# Designing a nanobody against a Phenylobacterium copper-binding protein

The target is a copper-binding protein from an unclassified Phenylobacterium.

Target sequence: MTRLSIAGLTAALMLAAGGAQAHHGWASYSDRESQVSGVVEDASLGQPHGLIRVKTAQGVWNVMLAPPAAIERSGLTLAAIPKGTQVTARGHKRLDGTLEIKTERLVVAGKTFDLYPQRD

Starting nanobody, numbered sequentially along the chain: QVQLVESGGGMVQPGGSLRLSCAASGFTLSDHIISWVRRAPGKGPEWVSYIGRSADFKDYADSVKGRFTISRDNAKNTLYLQMNSLKPEDTALYYCARNRDSDEWTTYDIWGQGTQVTVSS

In silico complex, binder last:
């Protein structure tokens, strides 16, 4: 087996799985909370994490959600976000200018779905 | 001892149907998110579907949406994948896998041995 064994991969996943180390998996994103509002073009709550493509005046944003376990705990379902639904993603925009936000909370029809409740 | 055992694979012509089963022992399926993952010849693992702790929490890869249906029978502690309108590109070794309980990453801590699905004329 190579030095990049399953154990090594597991260690990397453990670092990224550190919700208590919230800023580790968020290093490519601004420290400043922002929001993106627009209309759902497409949504998946699949693996490795949920993703909503959201049409805005600036273009189509990648609204990055959490892995399925966190999404289930938040109560968010695909039935809540069909194409055409207005959503607001609250989170942190990507530092490199990509139209992408890593979402802590998703607001749909006045209801807030908390994807990372341990984050301030 | 925790275990997942898949069954129901086989050969089928394009357009055909198969129903895969995944029997769990040593743990309760409805306490976990459980996935179907497939590995086609020469390719890495591809996620197919999952079902959550609630049976209503489920999703599918785009490539199978509308053709495949995941379900669970809690009394039998068994997971199912109904596969309809099968295509040659669905040919793969199909695994069920238990998602690790992680808010940050999707990983799997238990895998079955897999069941082969072959779709060819």
């Amino acid at each position: 087996m190579t030095r990049l064994s399953i154990a090594g991969l597991t260690a990397a996943l453990m670092l990224a799985a550190g919700g208590a180390q919230a800023h580790h998996g968020w290093a490519s994103y601004s420290d400043r909370e922002s929001q993106v509002s627009g209309v759902v073009e497409d949504a998946s709550l699949g693996q490795p994490h949920g993703l909503i493509r959201v049409k805005t005046a600036q273009g189509v944003w990648n609204v990055m959600l959490a892995p399925p376990a966190a999404i289930e705990r938040s109560g968010l379902t695909l039935a809540a976000i069909p194409k055409g639904t207005q959503v607001t993603a609250r989170g942190h925009k990507r530092l490199d200018g990509t139209l992408e936000i890593k979402t802590e909370r998703l607001v749909v029809a006045g209801k807030t779905f908390d994807l990372y409740p341990q984050r301030d | 001892q925790v275990q997942l055992v898949e069954s129901g694979g086989g050969m089928v012509q394009p357009g055909g149907s198969l129903r895969l089963s995944c029997a769990a022992s040593g743990f309760t399926l409805s306490d976990h998110i459980i996935s179907w993952v497939r590995r086609a010849p020469g390719k890495g693992p591809e996620w197919v579907s999952y079902i959550g702790r609630s049976a209503d929490f489920k999703d599918y890869a785009d490539s199978v949406k509308g053709r495949f249906t995941i379900s669970r029978d809690n009394a039998k502690n068994t997971l199912y994948l109904q596969m309809n309108s099968l295509k040659p590109e669905d040919t793969a070794l199909y695994y069920c896998a238990r998602n690790r309980d992680s808010d940050e990453w999707t990983t799997y801590d238990i895998w079955g041995q897999g069941t082969q699905v072959t779709v060819s004329s």

Every structure and binding effect described here is predicted by computation rather than measured.

## CDR2 and CDR3 near the target's loops

Step 1. What happens when the binder receives G52A/D59Y/W105Y, two replacements in CDR2 and one in CDR3?

Result: The predicted effect is strongly negative, so the starting design remains the parent sequence, the best design so far and the basis for the next step. In the parent, binder Asp59 rests against target Leu45 and hydrogen-bonds to the backbone of target Leu45 and Gly46, while binder Gly52 and Trp105 make only glancing contacts. The variant cannot be placed reliably on the target, and no single replacement can be blamed.

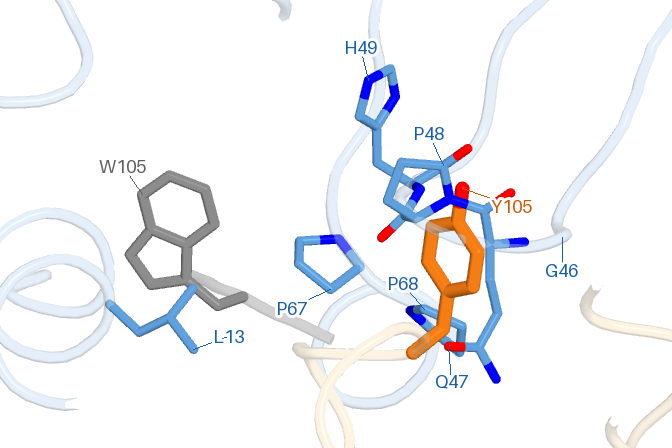
W105Y is overlaid on the parent's pose near target Gln47, Pro48 and Pro67, with the old side chain gray, the new one orange and target residues blue. These views use one predicted model apiece and draw its polar contacts as dashes; some don't hold up in repeat predictions, and the text doesn't count them.

Step 2. How does T106E, which adds a negative charge to CDR3, affect the design?

Result: It is predicted to be tolerated, with no gain, and is not kept. Binder Thr106 lies against target Gln47 and Pro48 and hydrogen-bonds to the proline's backbone. Glutamate lacks threonine's hydroxyl and finds no lasting partner. The binder also shifts, and its Ser35 loses a hydrogen bond to target Gln47. The contacts do not explain why these losses cost so little.

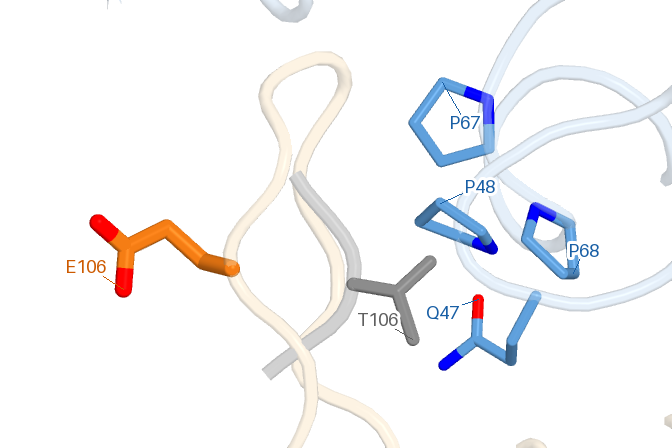
T106E is shown with target Gln47, Pro48, Pro67 and Pro68.

Step 3. What does S102D do, a little earlier in CDR3?

Result: Predicted affinity is about the same, and the parent sequence stays. Serine and aspartate both just graze target Pro67 and Ala69. The pose moves, bringing binder Trp105 against target His24 and binder Trp111 against target Leu13, but with no net benefit.

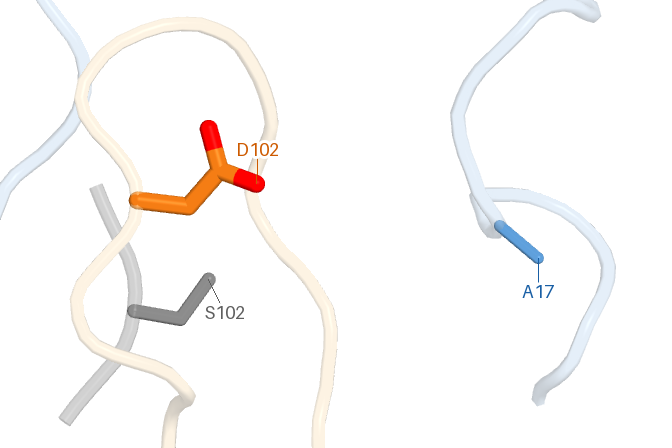
S102D appears beside target Ala17.

Step 4. What follows from W105F, a smaller aromatic ring in CDR3?

Result: The variant ranks about level with the parent sequence and is set aside. Binder Trp105 only brushes target Leu15 and Pro67, and phenylalanine keeps the light touch on the proline. Neither ring seems to contribute much to the interface.

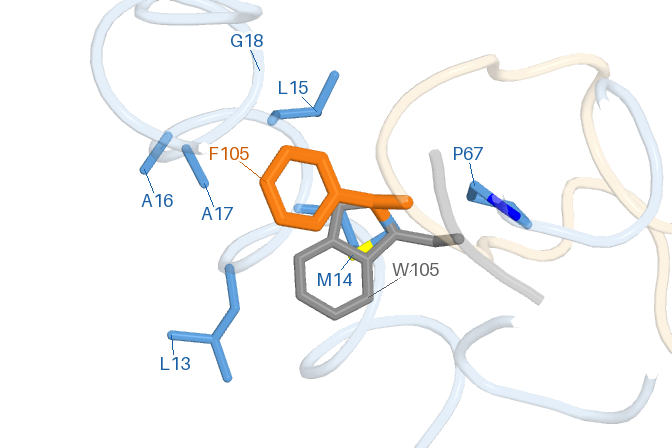
W105F is drawn with target Leu13 through Gly18 and Pro67.

## The surface from target Leu45 to Pro68

Step 5. How does the design respond to I33E in CDR1?

Result: Predicted affinity decreases sharply, so isoleucine stays. Binder Ile33 sits against target Pro68 and Ala69 at the start of a helix, whereas the glutamate variant has no dependable binding pose. Those nonpolar side chains suit a branched hydrocarbon and offer nothing to a carboxylate, which probably pays heavily for leaving water.

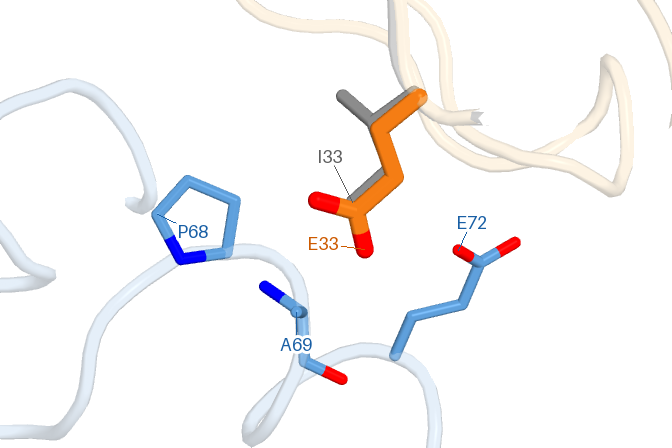
I33E is overlaid on the parent's pose beside target Pro68, Ala69 and Glu72.

Step 6. What is the effect of D59N/N99L/T106E, spanning CDR2 and CDR3?

Result: The modelled interaction gets stronger, and this variant becomes the parent sequence. Binder Asn99 only grazes target Gln47, but its successor Leu99 settles against target Pro68. Binder Asn59 still meets target Leu45, without aspartate's hydrogen bonds, and binder Glu106 meets target Pro48, without threonine's. In the shifted pose, binder Tyr50 gains contact with target Gln47, while binder Phe57 leaves target Pro68.

Leucine against a proline ring is a plausible source of the gain, especially as T106E alone is neutral. However, neither N99L nor D59N is tested separately, so the credit belongs to the combination.

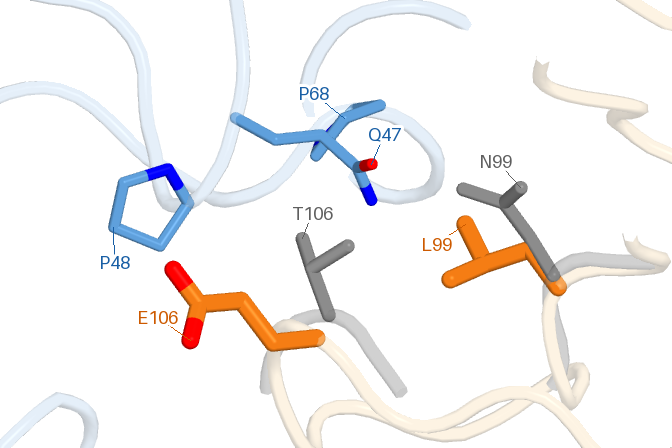
T106E and N99L are shown with target Gln47, Pro48 and Pro68, with the old binder overlaid on the new pose.

Step 7. How does N59L/E104T/E106F fare, changing CDR2 and removing two charges from CDR3?

Result: It ranks far worse and is dropped. In the parent, binder Asn59 contacts target Leu45, binder Glu106 contacts target Pro48, and binder Glu104 skims target His23. Leucine and phenylalanine might seem natural partners for nonpolar residues, yet no trustworthy complex emerges, and the cause remains unresolved.

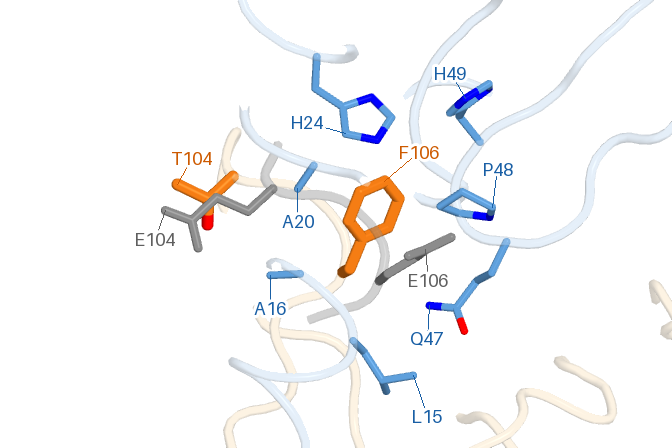
E106F and E104T appear with target residues including His24, Gln47, Pro48 and His49.

Step 8. What comes of G52M/E104M/Y108N, again in CDR2 and CDR3?

Result: The combination is predicted to be very damaging, and the parent sequence stands. Binder Met52 reaches target Ile71 and Glu72, but binder Phe57 loses both and moves to target Thr77, as though displaced. Binder Asn108 lacks tyrosine's hydrogen bond to target Gln47, binder Met104 only brushes target Gln118, and binder Glu106 leaves target Pro48. The shifted pose adds a salt bridge from binder Asp103 to target Arg73, but also puts binder Asp62 near the like-charged target Asp42. Any of the replacements could contribute to the loss.

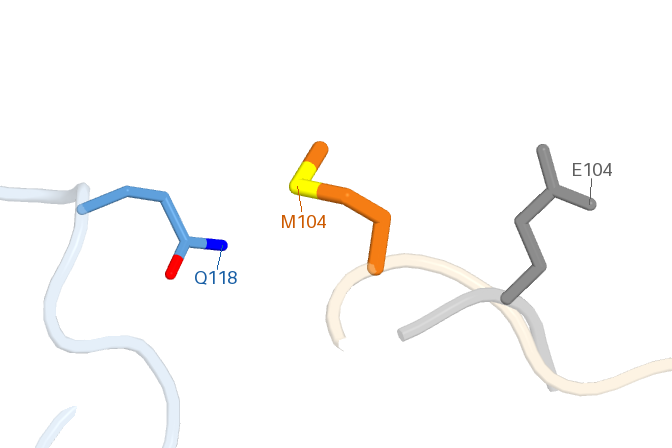
E104M is shown near target Gln118, with the old binder overlaid on the new pose.

Step 9. What does N59W in CDR2 do on its own?

Result: The modelled interaction gets much weaker, so asparagine is retained. Binder Asn59 fits against target Leu45, but with tryptophan the binder's placement becomes uncertain. Aspartate and asparagine are both accommodated here, which suggests that the large indole lacks room. The tyrosine and leucine variants are consistent with a preference for compact polar residues, though both carry other changes.

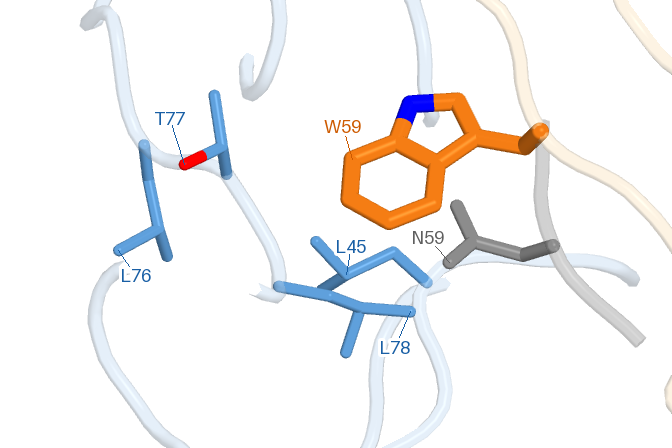
N59W is drawn with target Leu45, Leu76, Thr77 and Leu78.

Step 10. Where does I33A/L99Y/E104L, in CDR1 and CDR3, leave the design?

Result: Predicted affinity decreases greatly, and none of these replacements is kept. In the parent, binder Ile33 and Leu99 share target Pro68, while binder Glu104 makes little contact. The variant yields no reliable pose. Shrinking one partner of the proline while enlarging the other may spoil the fit, although E104L cannot be excluded.

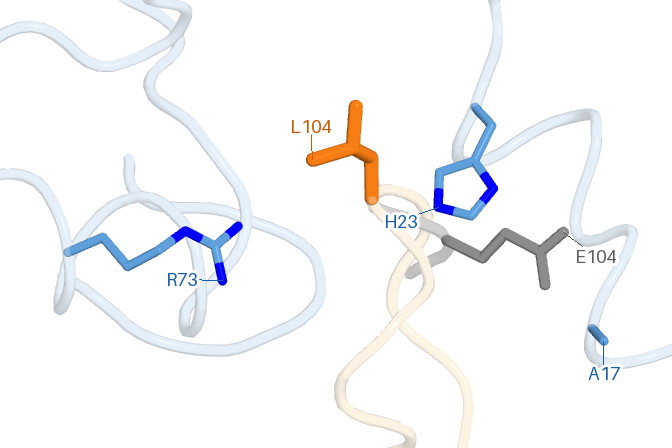
E104L is overlaid on the parent's pose near target Ala17, His23 and Arg73.

## Loop positions at the edge of the interface

Step 11. What happens with W105G, which removes a CDR3 side chain entirely?

Result: The predicted effect is positive, and Gly105 enters the parent sequence. Binder Trp105 has no persistent contact at this stage, and glycine only skims target Gly19 and Ala22. The larger changes lie elsewhere as the pose shifts. Target Ala69 gains contact with binder Asp101, and its backbone hydrogen-bonds to binder Glu106, while binder Pro45 meets target Ala11. Binder Tyr50 and Glu106 give up their packing on target Gln47 and Pro48, respectively.

Since phenylalanine makes no difference in step 4, the benefit may require losing the ring altogether or gaining glycine's backbone freedom.

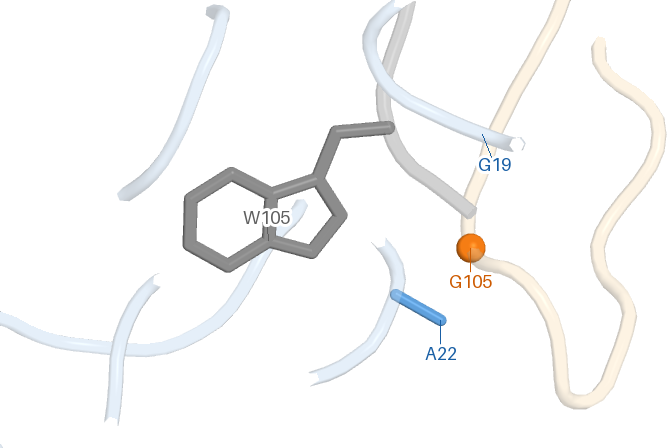
W105G is shown with target Gly19 and Ala22, with the old binder overlaid on the new pose.

Step 12. How does D56S, removing a charge from CDR2, compare with the parent sequence?

Result: Predicted affinity is essentially unchanged, and aspartate stays. Neither residue holds a contact with the target. A shift brings binder Tyr108 to target Ala17 and binder Trp111 to target Leu9 and Leu13, and separates binder Thr107 from target Ala16. As in step 3, new contacts with the target's N-terminal stretch bring no evident advantage.

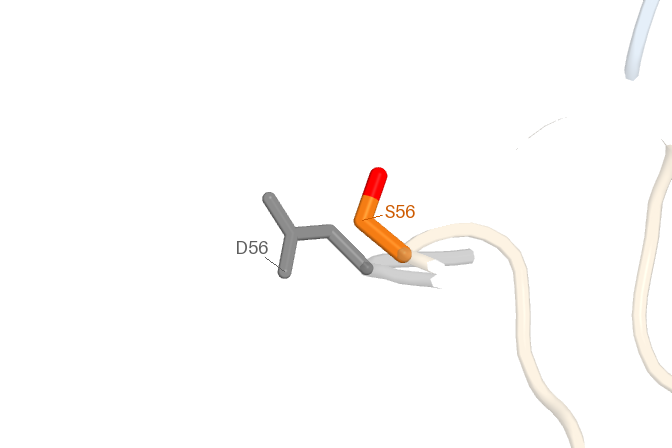
D56S is shown with no target residue near enough to draw.

Step 13. What does the CDR3 replacement S102D do in the present parent sequence?

Result: Predicted affinity increases, and the replacement is carried forward. Neither serine nor aspartate holds a target contact here, so the effect appears indirect. In the new pose, binder Leu99 lies against target Pro68, and binder Glu104 meets target Pro67 and forms a backbone-to-backbone hydrogen bond with target Ala69. Binder Asp101 loses target Ala69 and its salt bridge to target Arg73, and binder Pro45 leaves target Ala11.

The same replacement is neutral in step 3. The intervening changes, perhaps the flexible Gly105, may let aspartate favor a different loop arrangement.

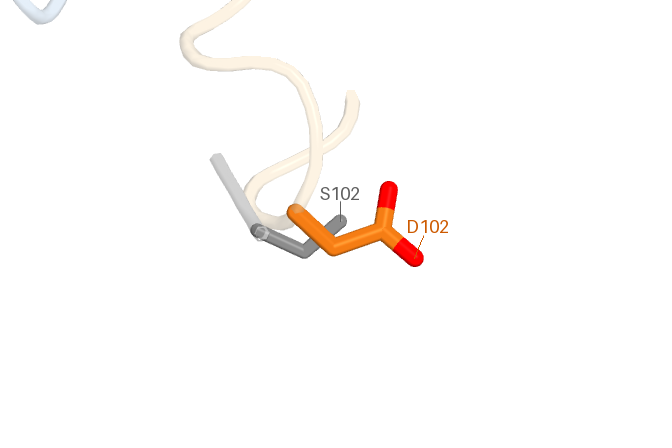
S102D is shown with no target residue within drawing distance.

## The target's helix and the Leu45 loop

Step 14. What is the consequence of E104F, an aromatic for an acid in CDR3?

Result: It ranks far worse, so glutamate remains. Binder Glu104 now lies against target Pro67 and Ala70, bonds through its backbone to target Ala69, and forms a salt bridge with target Arg73. Phenylalanine cannot make that salt bridge and only grazes target Pro67 and Gln118. As the pose shifts, target Gln47 loses its hydrogen bonds to the backbone of binder Gly105 and Glu106, and its packing with binder Tyr108. Binder Asp103 picks up target Arg73 without rescuing the design, suggesting that Glu104 positions the loop as well as supplying charge.

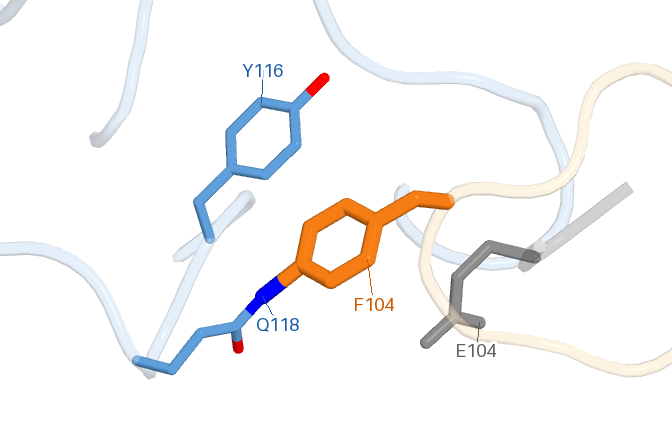
E104F appears with target Tyr116 and Gln118, with the old binder overlaid on the new pose.

Step 15. How does G52L in CDR2 change the picture?

Result: This replacement is predicted to be severely damaging and is discarded. Binder Gly52 lightly touches target Glu72, and the leucine variant has no well-defined pose. Glycine probably leaves the space, or allows the backbone shape, that its CDR2 neighbors need to reach the helix. That reading also fits the movement of binder Phe57 in step 8.

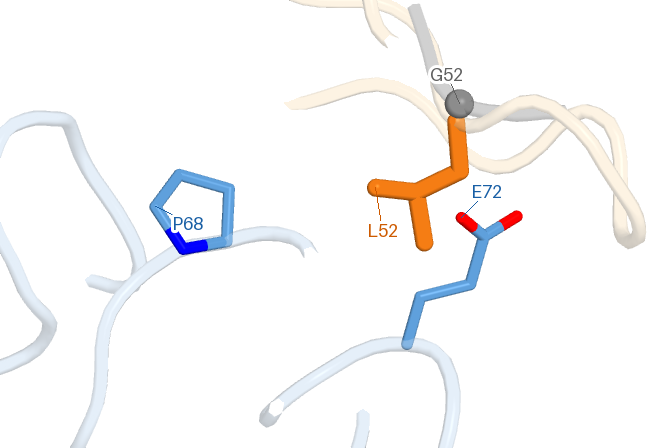
G52L is overlaid on the parent's pose beside target Pro68 and Glu72.

Step 16. What about Y50S, which keeps a hydroxyl in CDR2 on a shorter side chain?

Result: The modelled interaction gets far weaker, and tyrosine is kept. Binder Tyr50 spans target Leu45, Gly46 and Pro68 and hydrogen-bonds to the leucine's backbone. The serine variant gives no convincing complex, most likely because serine can neither cover that surface nor carry its hydroxyl far enough.

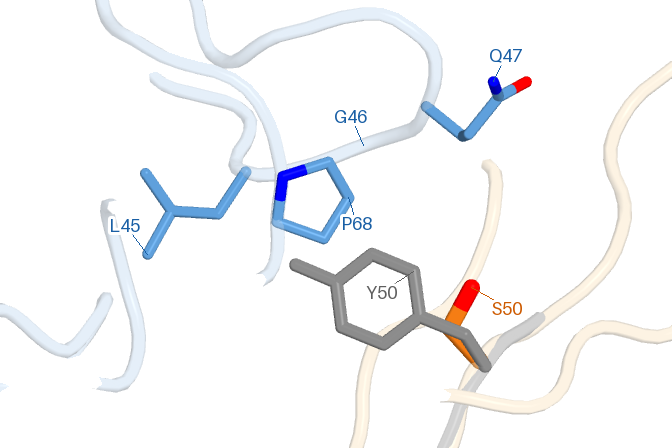
Y50S is overlaid on the parent's pose with target Leu45, Gly46, Gln47 and Pro68.

Step 17. How does N59P/E104L/Y108N perform across CDR2 and CDR3?

Result: The predicted effect is strongly negative, leaving the parent sequence in place. Binder Pro59 keeps the contact with target Leu45. Binder Leu104 retains target Pro67 but loses glutamate's links to target Ala69, Ala70 and Arg73. Binder Asn108 scarcely reaches target Gln47, which tyrosine both covers and hydrogen-bonds. These CDR3 losses are plausible causes, though proline may also strain CDR2.

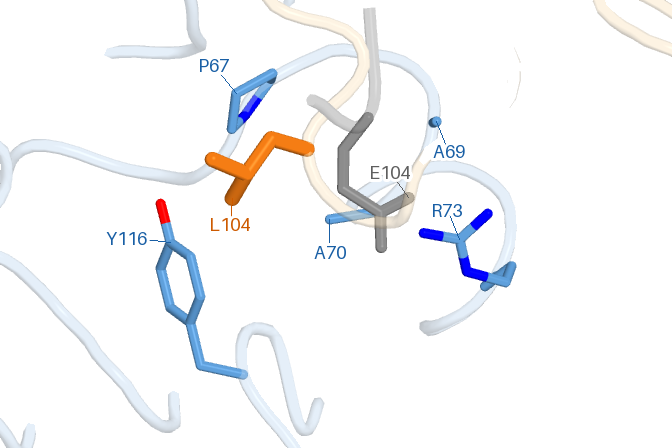
E104L is drawn with target Pro67, Ala69, Ala70, Arg73 and Tyr116.

Step 18. What does G52P/E104G/Y108R do in the same two loops?

Result: It ranks far worse and is not adopted. The parent's Gly52 and Glu104 face the target helix, and its Tyr108 holds target Gln47. Proline restricts the backbone, glycine removes the carboxylate, and arginine trades an aromatic ring for a positive charge. With no reliable pose, their separate effects are unclear.

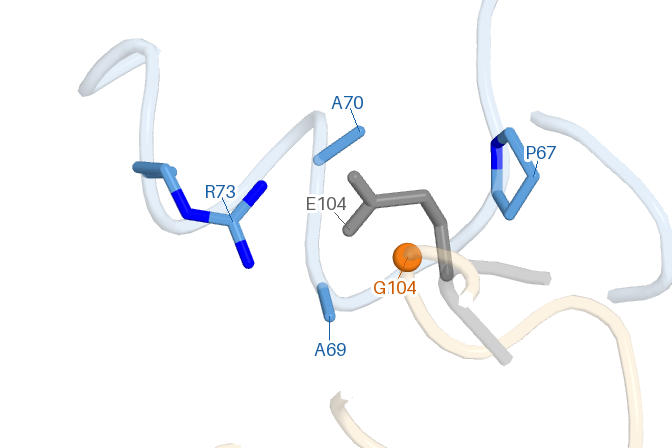
E104G is shown with target Pro67, Ala69, Ala70 and Arg73.

## The whole interface

The best design is the parent sequence from step 13. It carries D59N/N99L/S102D/W105G/T106E, ranks far better than the starting nanobody and has a confidently predicted interface.

Final sequence: QVQLVESGGGMVQPGGSLRLSCAASGFTLSDHIISWVRRAPGKGPEWVSYIGRSADFKNYADSVKGRFTISRDNAKNTLYLQMNSLKPEDTALYYCARLRDDDEGETYDIWGQGTQVTVSS

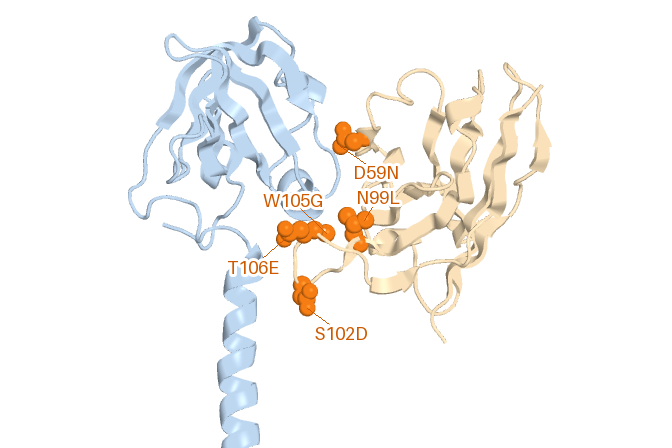
The final complex shows the target in pale blue and the binder in pale orange, with side chains that differ from the start as orange spheres.

The predictions favor a binder that bridges the target's Leu45–Gln47 loop and the helix beginning at target Pro68. At the helix start they favor nonpolar side chains, supplied by binder Ile33 and Leu99, with binder Tyr50 reaching across to the loop. Farther along the helix, charges are paired: binder Glu104 with target Arg73, and binder Arg53 with target Glu72. Binder Ser54 and Phe57 also engage that target glutamate, although they and Arg53 are never varied.

Along the target loop, the favored design uses a compact polar residue at binder position 59 and surrounds target Gln47 with binder Trp47, Tyr108 and the backbone of Gly105 and Glu106. The predictions also favor glycine at binder positions 52 and 105 and, in this background, Asp102, probably for their effects on loop shape.

They disfavor a negative charge at binder position 33, bulk at 52 or 59, loss of the ring at 50, and a hydrophobic substitute for Glu104. Binder Tyr108 also seems worth keeping, though that evidence comes only from combined replacements.